# Design review: a helical minibinder against a hydrogenase maturation protease

## The starting design and how it sits

The target is a hydrogenase maturation protease from an unclassified actinomycete; the sequence may be one domain of the full protein. Enzymes of this family trim a short tail from the large subunit of a hydrogenase as it matures.

Target sequence: MRYLIGIGNYYGRDDSVGLRIAEHIGEAGLDRDFRAVDLGGNLLDLVHYLDAESEAVLIVDSARMGLAPSEFAFFTPEQVATRKQLAGLSTHEGDLMKVLEFAASLRDTLPPITILGIEPAELADEPGLSPQLEARFAEYVAAAVGFLTR

The binder is a 91-residue helical minibinder.

Starting design: SALLRGFVERARAGELSAEEVERIARRRLRRVKDEARSPEEVFSMLSSIGNELHEIWVEMAGHPEVRSKAVEFMQKVLQFEKDYAAELASQ

The predicted pose of the binder on its target:
Amino acid sequence: MRYLIGIGNYYGRDDSVGLRIAEHIGEAGLDRDFRAVDLGGNLLDLVHYLDAESEAVLIVDSARMGLAPSEFAFFTPEQVATRKQLAGLSTHEGDLMKVLEFAASLRDTLPPITILGIEPAELADEPGLSPQLEARFAEYVAAAVGFLTR
Amino acid sequence: SALLRGFVERARAGELSAEEVERIARRRLRRVKDEARSPEEVFSMLSSIGNELHEIWVEMAGHPEVRSKAVEFMQKVLQFEKDYAAELASQ
């Protein structure tokens, strides 16, 4: 099974983008050849999807990557570890990397893991996406679905 | 008790031993088997144990023997959960 896993915070403005992408894909029935998961508030639950029987895992998150707001990129956990400068910019990146390291200690092998990072335009204590991310939301969904259906 | 809830706080202070992790994790896993009254309670109790083991692992970075025990018992939590979910699905 392949997984799309949205992480973030629904009340964190653009920090909700990963959760909203996973929610939309599930509600729209776009996860025919993979499973979309809204991980919610417990990042450790990620370990359930990092079984050696998982074929691929795409983690979707808001990430400060040094790109223009609303831009996105695909990268791997190894690329985060070797770049050092990315690790200090995400509200979730430090906690995510600790969970992935813990999962590597728990498992003999991990499935292929990719991160779809989306550069936030607005981070605040409020719901919903910024207008900038909202305008490109269909593009993010298509990128995520396209990655997992290749 | 309140003293037992200090377990993670002792980890943060670097005062937790591998033997203590093993003893408490074994007892808590036994309680899941003996005391859980519903499938929801089983999964909730396992999740609580798992979150605590992960937090101990994070806090005990300089203590490989404690980290090794946290990993060992997290593997037991995950195996328990897998076996229990399979049993429910067969009903």

Every complex described here was computed, and so was every judgment of binding, which rests on predicted structures and how favorable their interfaces look; nothing was measured.

In the starting model, two binder helices meet the target. Helix 3 supplies Asn51, His54, Trp57 and Val58; helix 4 supplies Val71, Met74, Gln75 and Glu81. They face a mostly greasy target surface built from Leu44, Val47, Val99, Phe102 and Leu106. Around it lie polar or charged target residues: Asn42, His48, Lys98, Glu101, Ser105 and Arg107. Binder Met74 sits among target Leu44, Phe102 and Leu106, His54 touches Leu44, Val99 and Phe102, and Glu81 hydrogen-bonds to target His48.

## The greasy center, seen from helices 3 and 4

The first candidate carried two mutations, Ser47 to Asn and Met74 to Val. Ser47, on helix 3, made only slight contact with target Asn42, while Met74, on helix 4, lay against target Leu44, Phe102 and Leu106. The pair is predicted to impair binding severely, so the starting design remained the working design. The model gave no reliable placement for either new side chain. Valine is still greasy but shorter than methionine, so it may fill less of the space between the three target residues.

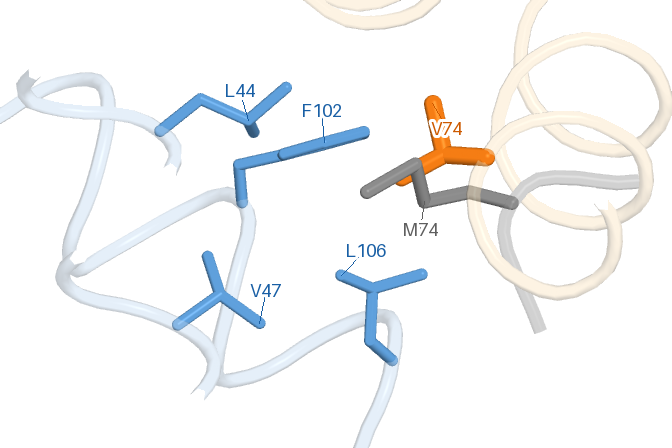
Met74 to Val on the binder, old side chain gray and new one orange, with target Leu44, Val47, Phe102 and Leu106 in blue. Each close-up shows one of several predicted models, with close polar atoms joined by dashes; the text counts only contacts that most of the models share.

The next candidate combined Gly50 to Met with Val58 to Pro, both on helix 3. Gly50 grazed target Leu44, and Val58 rested on target Lys98. Predicted binding was far weaker, and neither mutation was kept. Met50 did reach target Val47 and Phe102, but Pro58 held no lasting contact. Elsewhere, Trp57 lost Glu101, Met74 lost Phe102 and Glu81 no longer packed on His48, despite a few new contacts. Proline tends to disturb a helix, and methionine is much bulkier than glycine; either could have shifted the binder.

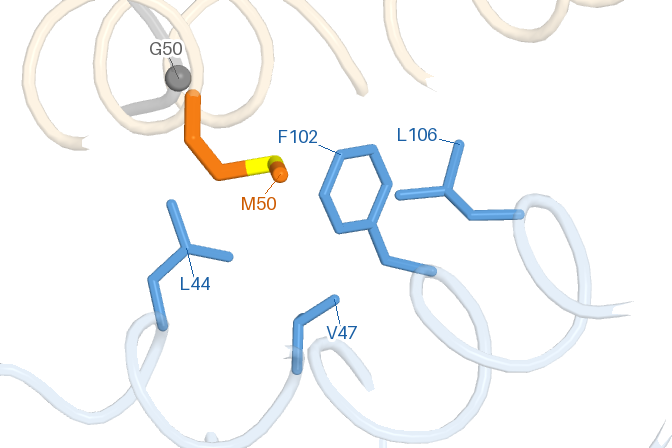
Gly50 to Met on the binder, near target Leu44, Val47, Phe102 and Leu106.

Helix 3 was changed again with Leu53 to Tyr and Trp57 to Met. Leu53 only brushed target Phe102; Trp57 lay against target Glu101 and Phe102. This candidate is expected to reduce affinity greatly, and the working design was unchanged. No dependable new contacts could be read. Losing the broad aromatic face of tryptophan is a plausible cause, though the added bulk and polarity of Tyr53 cannot be ruled out.

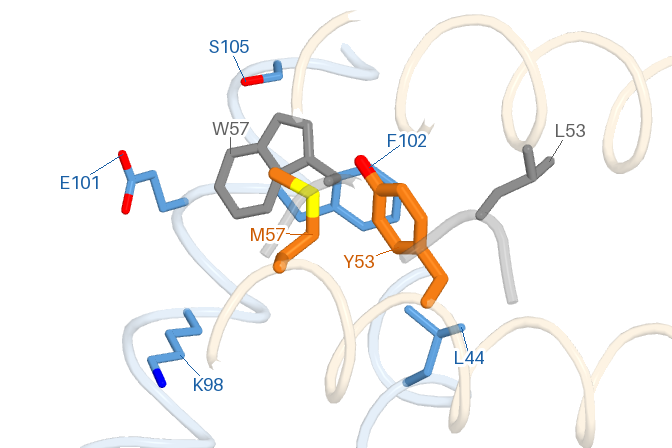
Trp57 to Met and Leu53 to Tyr, with the variant laid onto the earlier pose, near target Leu44, Lys98, Glu101, Phe102 and Ser105.

## The Leu106 end and the His48 edge

The next candidate paired Arg31 to Glu with Gln75 to Arg. Arg31, on helix 2, had no steady contact with the target. Gln75, on helix 4, used its side chain to hydrogen-bond to the backbone of target Leu106. The pair is predicted to improve binding, and both mutations were carried forward. Arg75 now reached the backbones of both Ser105 and Leu106, although the hydrogen bond from binder Asn51 to target Asn42 was lost. Arginine's longer side chain, with more hydrogen-bonding groups, probably helped; Glu31 still touched nothing, so its share is unknown.

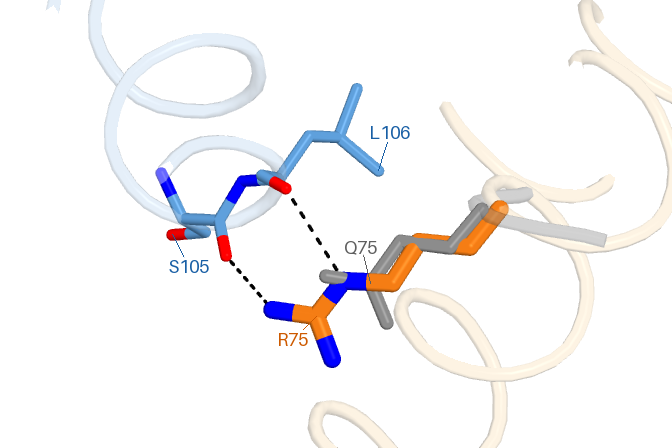
Gln75 to Arg on the binder, beside target Ser105 and Leu106.

From this new working design, Leu53 was changed to Asp and Glu81 to Pro. Leu53 was still in light contact with target Phe102, and Glu81 both hydrogen-bonded to and packed on target His48. The combination is predicted to destabilize the complex badly, and it was dropped. The interface could not be modelled with confidence. Proline cannot offer the carboxylate that met His48, and aspartate brings a charge close to a greasy ring; the two effects were not separated.

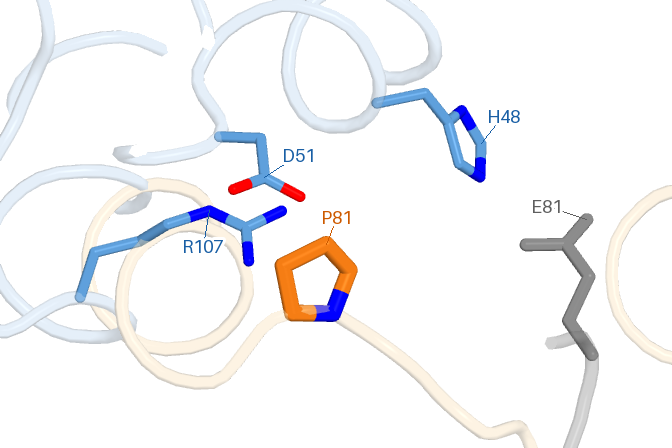
Glu81 to Pro, with the variant laid onto the earlier pose, near target His48, Asp51 and Arg107.

Another candidate joined Trp57 to Met with Met74 to Glu. Trp57 covered target Glu101 and Phe102; Met74 sat among target Leu44, Phe102 and Leu106. Predicted binding was much weaker, and the working design stood. The binder moved to a different pose, with Met57 against target Arg150 and Glu74 just reaching the same residue. A negative charge is poorly suited to the greasy spot Met74 had occupied, which may have favored the move, but Trp57 was lost as well.

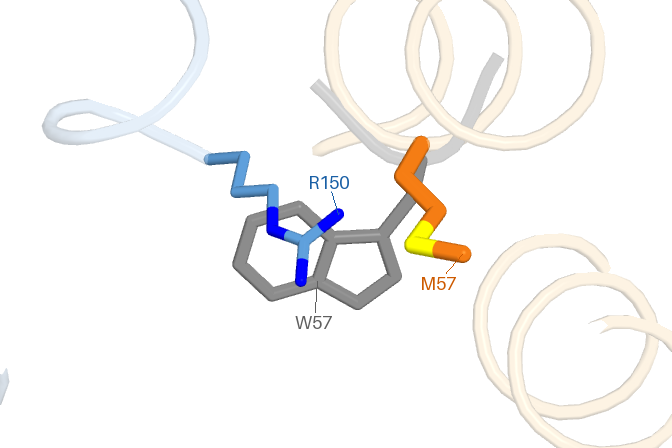
Trp57 to Met, with the old binder laid onto the new pose, near target Arg150.

Two helix 4 residues changed next: Arg75 to Tyr and Glu81 to Asp. Arg75 hydrogen-bonded to the backbones of target Ser105 and Leu106, and Glu81 held target His48. The candidate is expected to reduce affinity sharply, so neither change was retained. The predicted contacts were too uncertain to interpret. Aspartate keeps the negative charge but is shorter, and tyrosine lacks arginine's charge and reach; either or both could have cost binding.

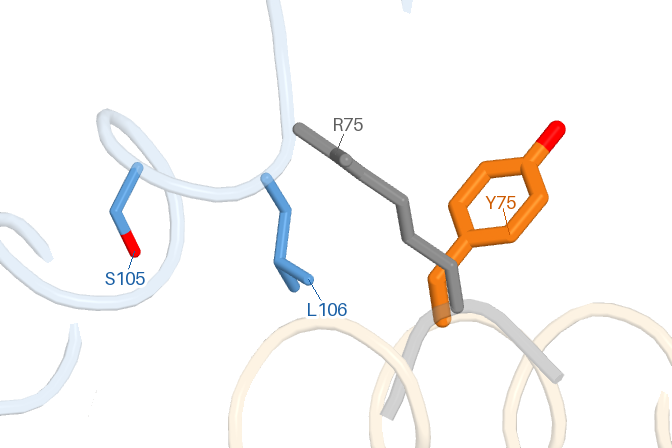
Arg75 to Tyr on the binder, beside target Ser105 and Leu106.

The same two positions were then given Arg75 to Gln, which restored the starting residue there, and Glu81 to Gln. The old contacts were again those with the Ser105 and Leu106 backbones and with His48. Predicted binding was far weaker, and the working design was kept. Gln75 returned to a hydrogen bond with the Leu106 backbone alone, while Gln81 had only a marginal touch on His48. Glutamine is nearly the size of glutamate but uncharged, so the lost charge may matter at position 81.

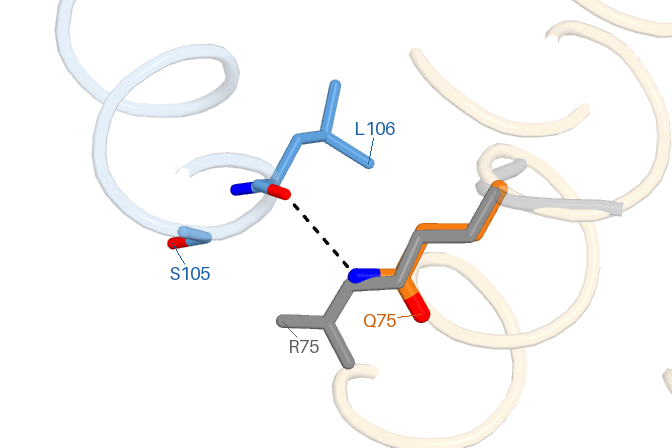
Arg75 to Gln on the binder, beside target Ser105 and Leu106.

## Between Asn42 and Arg107

The next candidate carried Ser47 to Gly and Met74 to Arg. In the working design, Ser47 hydrogen-bonded to target Asn42, and Met74 still lay on target Leu44, Phe102 and Leu106. Together the mutations are predicted to impair binding severely, and they were set aside. No trustworthy set of new contacts emerged. Glycine has no side chain with which to hold Asn42, and arginine places a positive charge in greasy surroundings; the result does not say which mattered more.

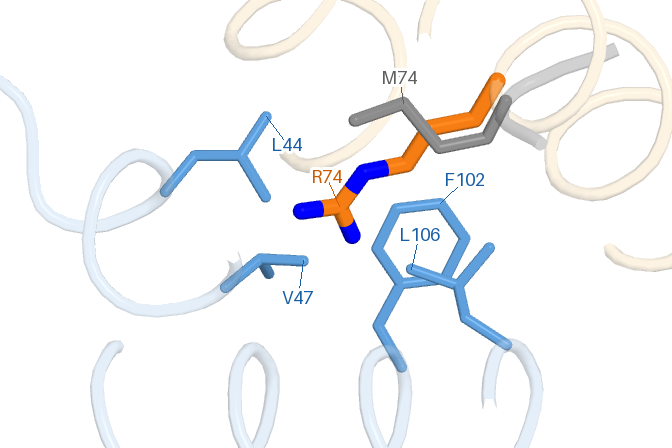
Met74 to Arg, with the variant laid onto the earlier pose, near target Leu44, Val47, Phe102 and Leu106.

Lower on helix 4, Leu78 became His and Glu81 became Asp. Leu78 made light contact with target Val47, His48, Leu106 and Arg107, and Glu81 paired with target His48. The candidate is predicted to destabilize the complex strongly, leaving the working design in place. Its contacts could not be placed reliably. Histidine is more polar than leucine and aspartate is shorter than glutamate, and both differences may have weakened this edge.

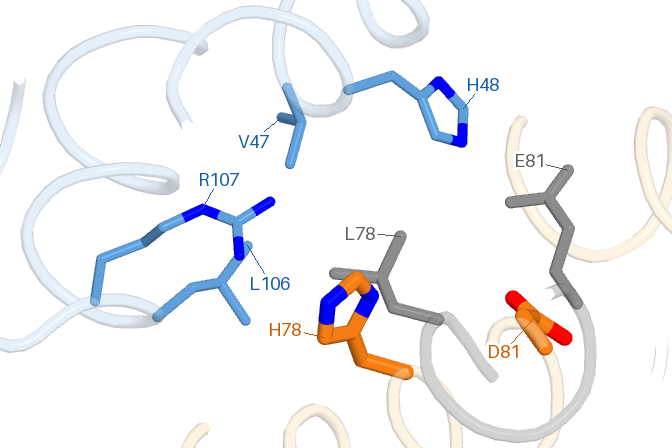
Leu78 to His and Glu81 to Asp, with the variant laid onto the earlier pose, near target Val47, His48, Leu106 and Arg107.

Val71 to Pro and Arg75 to Glu followed, also on helix 4. Val71 rested on target Ser105 and Leu106, whose backbones were hydrogen-bonded by Arg75. Predicted binding fell steeply, and the mutations were not carried forward. No clear interface was recovered. A proline within the helix could disturb its shape, while glutamate reverses the charge of arginine; the pairing hides their separate costs.

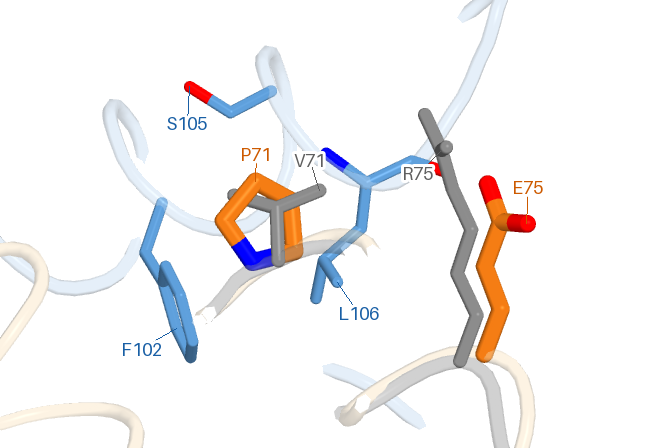
Val71 to Pro and Arg75 to Glu, with the variant laid onto the earlier pose, near target Phe102, Ser105 and Leu106.

Another candidate changed Met74 to Phe and Arg75 to Ile. Met74 touched target Leu44, Phe102 and Leu106, and Arg75 made its two backbone hydrogen bonds. The pair is expected to reduce affinity, though less drastically than the other rejected candidates so far; the working design stayed. Phe74 kept all three contacts and added Val47, but Ile75 had only a faint touch on Leu106. Isoleucine's side chain cannot hydrogen-bond, so the loss at position 75 probably outweighed the added packing.

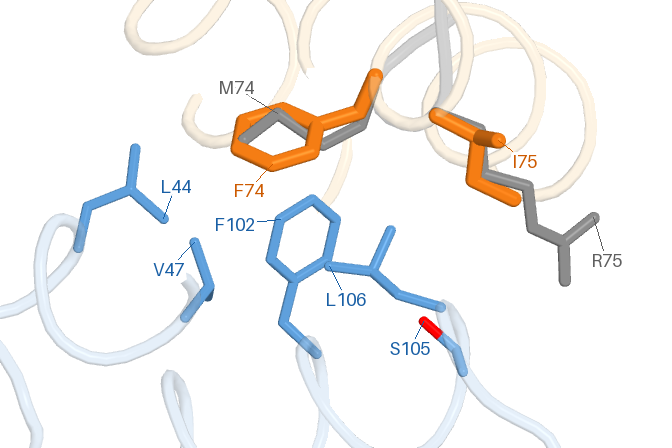
Met74 to Phe and Arg75 to Ile on the binder, near target Leu44, Val47, Phe102, Ser105 and Leu106.

## His54 and its neighbors

His54 to Arg was tried together with Glu81 to Leu. His54, on helix 3, lay against target Leu44, Val99 and Phe102, and Glu81 held target His48. This candidate is predicted to bind far less well, and the working design was retained. Neither replacement settled into a pose that could be trusted. Arginine is longer and charged where the target is greasy, and leucine cannot hydrogen-bond to His48, so both changes are suspect.

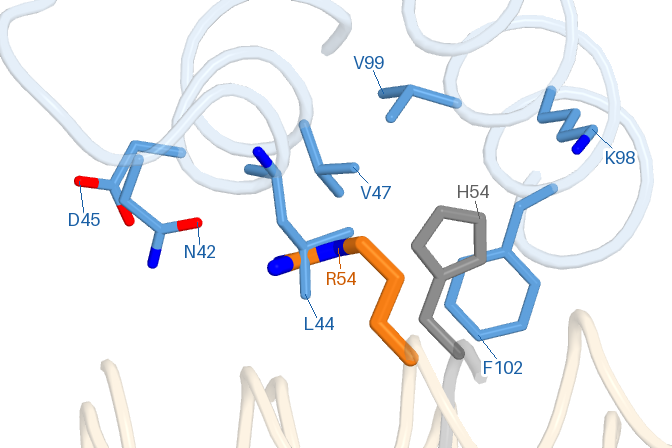
His54 to Arg, with the variant laid onto the earlier pose, near target Asn42, Leu44, Asp45, Val47, Lys98, Val99 and Phe102.

The next pair was His54 to Ser and Val58 to Ile. His54 had the same three greasy neighbors, and Val58 rested on target Lys98. The outcome was again a large predicted loss of affinity, and nothing was carried forward. Ser54 kept only Phe102, while Ile58 still met Lys98. Asn51 gained Leu44 and Trp57 gained Ser105, without rescuing the prediction. Serine is small and polar, so lost packing at position 54 is the likelier explanation.

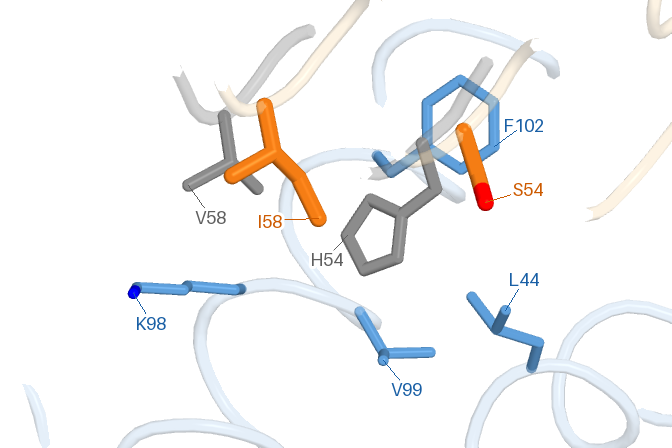
His54 to Ser and Val58 to Ile on the binder, near target Leu44, Lys98, Val99 and Phe102.

On helix 4, Met74 was changed to Ser and Glu81 to Phe. Met74 filled the space by target Leu44, Phe102 and Leu106; Glu81 bonded to target His48. The candidate is predicted to destabilize the complex severely, and the working design held. The new contacts remained unresolved. Serine gives up most of methionine's greasy bulk and phenylalanine gives up glutamate's charge, which fits the result without dividing the blame.

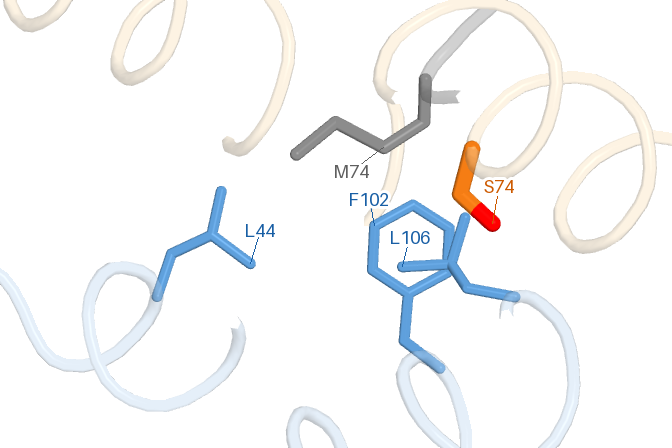
Met74 to Ser, with the variant laid onto the earlier pose, near target Leu44, Phe102 and Leu106.

Val58 to Phe and Arg75 to Trp came next, one on each interface helix. Val58 covered target Lys98, and Arg75 hydrogen-bonded to the backbones of target Ser105 and Leu106. Predicted binding was far weaker, so both were discarded. The model was too unsure to show new contacts. Both replacements are large and aromatic, and may have been hard to fit; tryptophan also lacks arginine's charge.

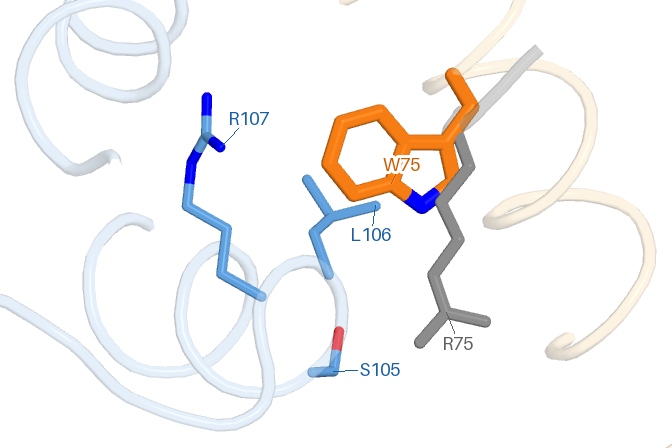
Arg75 to Trp on the binder, near target Ser105, Leu106 and Arg107.

His54 to Phe was then combined with Ala70 to Val. His54 touched target Leu44, Val99 and Phe102; Ala70, on helix 4, had no steady contact. The pair is predicted to enhance affinity, and both mutations entered the working design. Phe54 kept its three neighbors and added Lys98, Val70 reached Phe102, and binder Arg67 formed a salt bridge with target Glu101. More greasy surface at both positions probably suits this patch, but their contributions were not separated.

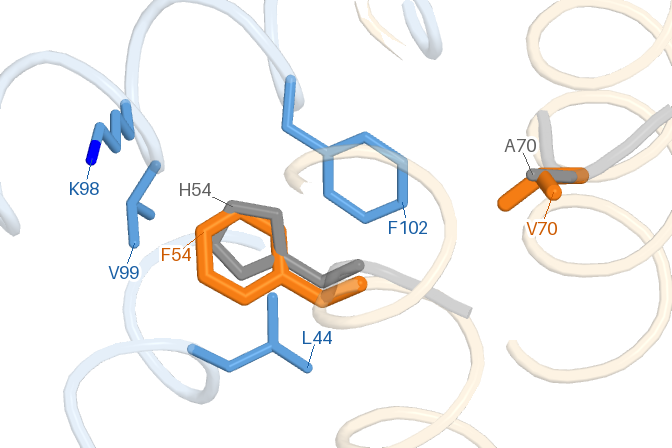
His54 to Phe and Ala70 to Val on the binder, near target Leu44, Lys98, Val99 and Phe102.

## Away from the contact surface

Leu3 to Ile, on helix 1, and Ala18 to Gly, on helix 2, were tested together. Neither original residue had a steady contact with the target. Predicted binding was essentially unchanged, and the working design was left as it was. The new residues did not touch the target either, which fits the neutral result.

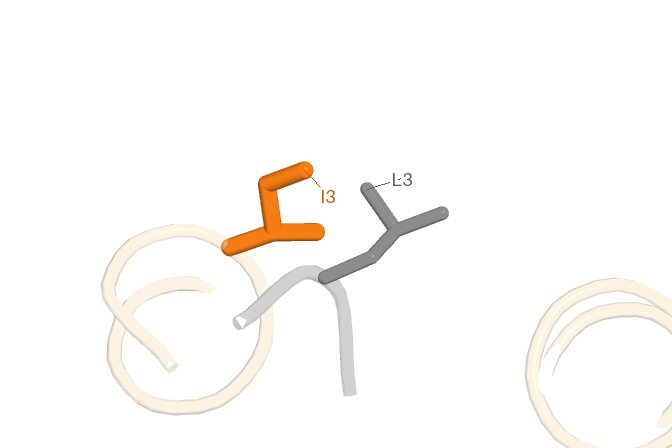
Leu3 to Ile on the binder, with no target residue close enough to be drawn.

## The final design

The best design overall was the one that added Phe54 and Val70 to the earlier Glu31 and Arg75. It is predicted to bind far more strongly than the starting design, with a confidently modelled interface.

Final design: SALLRGFVERARAGELSAEEVERIARRRLREVKDEARSPEEVFSMLSSIGNELFEIWVEMAGHPEVRSKVVEFMRKVLQFEKDYAAELASQ

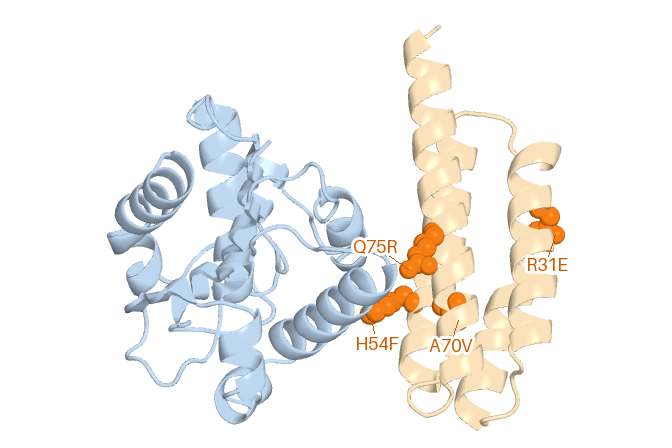
The whole final complex, target pale blue and binder pale orange, with side chains that differ from the start shown as orange spheres.

## What this target wants from a binder

The predictions favor a greasy core with a few well-placed polar contacts. Position 54 should carry a large, uncharged aromatic side chain for target Leu44, Val99 and Phe102: phenylalanine appeared in an improved pair, while serine and arginine appeared in poor ones. Position 74 favors methionine. Valine, serine, glutamate and arginine all accompanied large losses, and phenylalanine a smaller one, but always beside a second mutation. Trp57 is best kept, since both candidates with methionine there fared badly, and Val70 is a promising neighbor on Phe102.

At position 75, arginine is favored for its hydrogen bonds to the backbones of target Ser105 and Leu106; glutamine, tyrosine, glutamate, isoleucine and tryptophan all came with weaker predictions. Glu81 is the best-supported partner for target His48, because proline, aspartate, glutamine, leucine and phenylalanine all appeared in failed pairs. None of those pairs isolates position 81, however.

The predictions also advise against proline within helices 3 and 4, and against charges facing the greasy patch. Val58 is best left alone for now, although its replacements were never tested singly. Positions far from the target, such as 3 and 18, seem to offer little leverage. The most useful next step would be to test the paired mutations one at a time, beginning with Phe54 and Val70.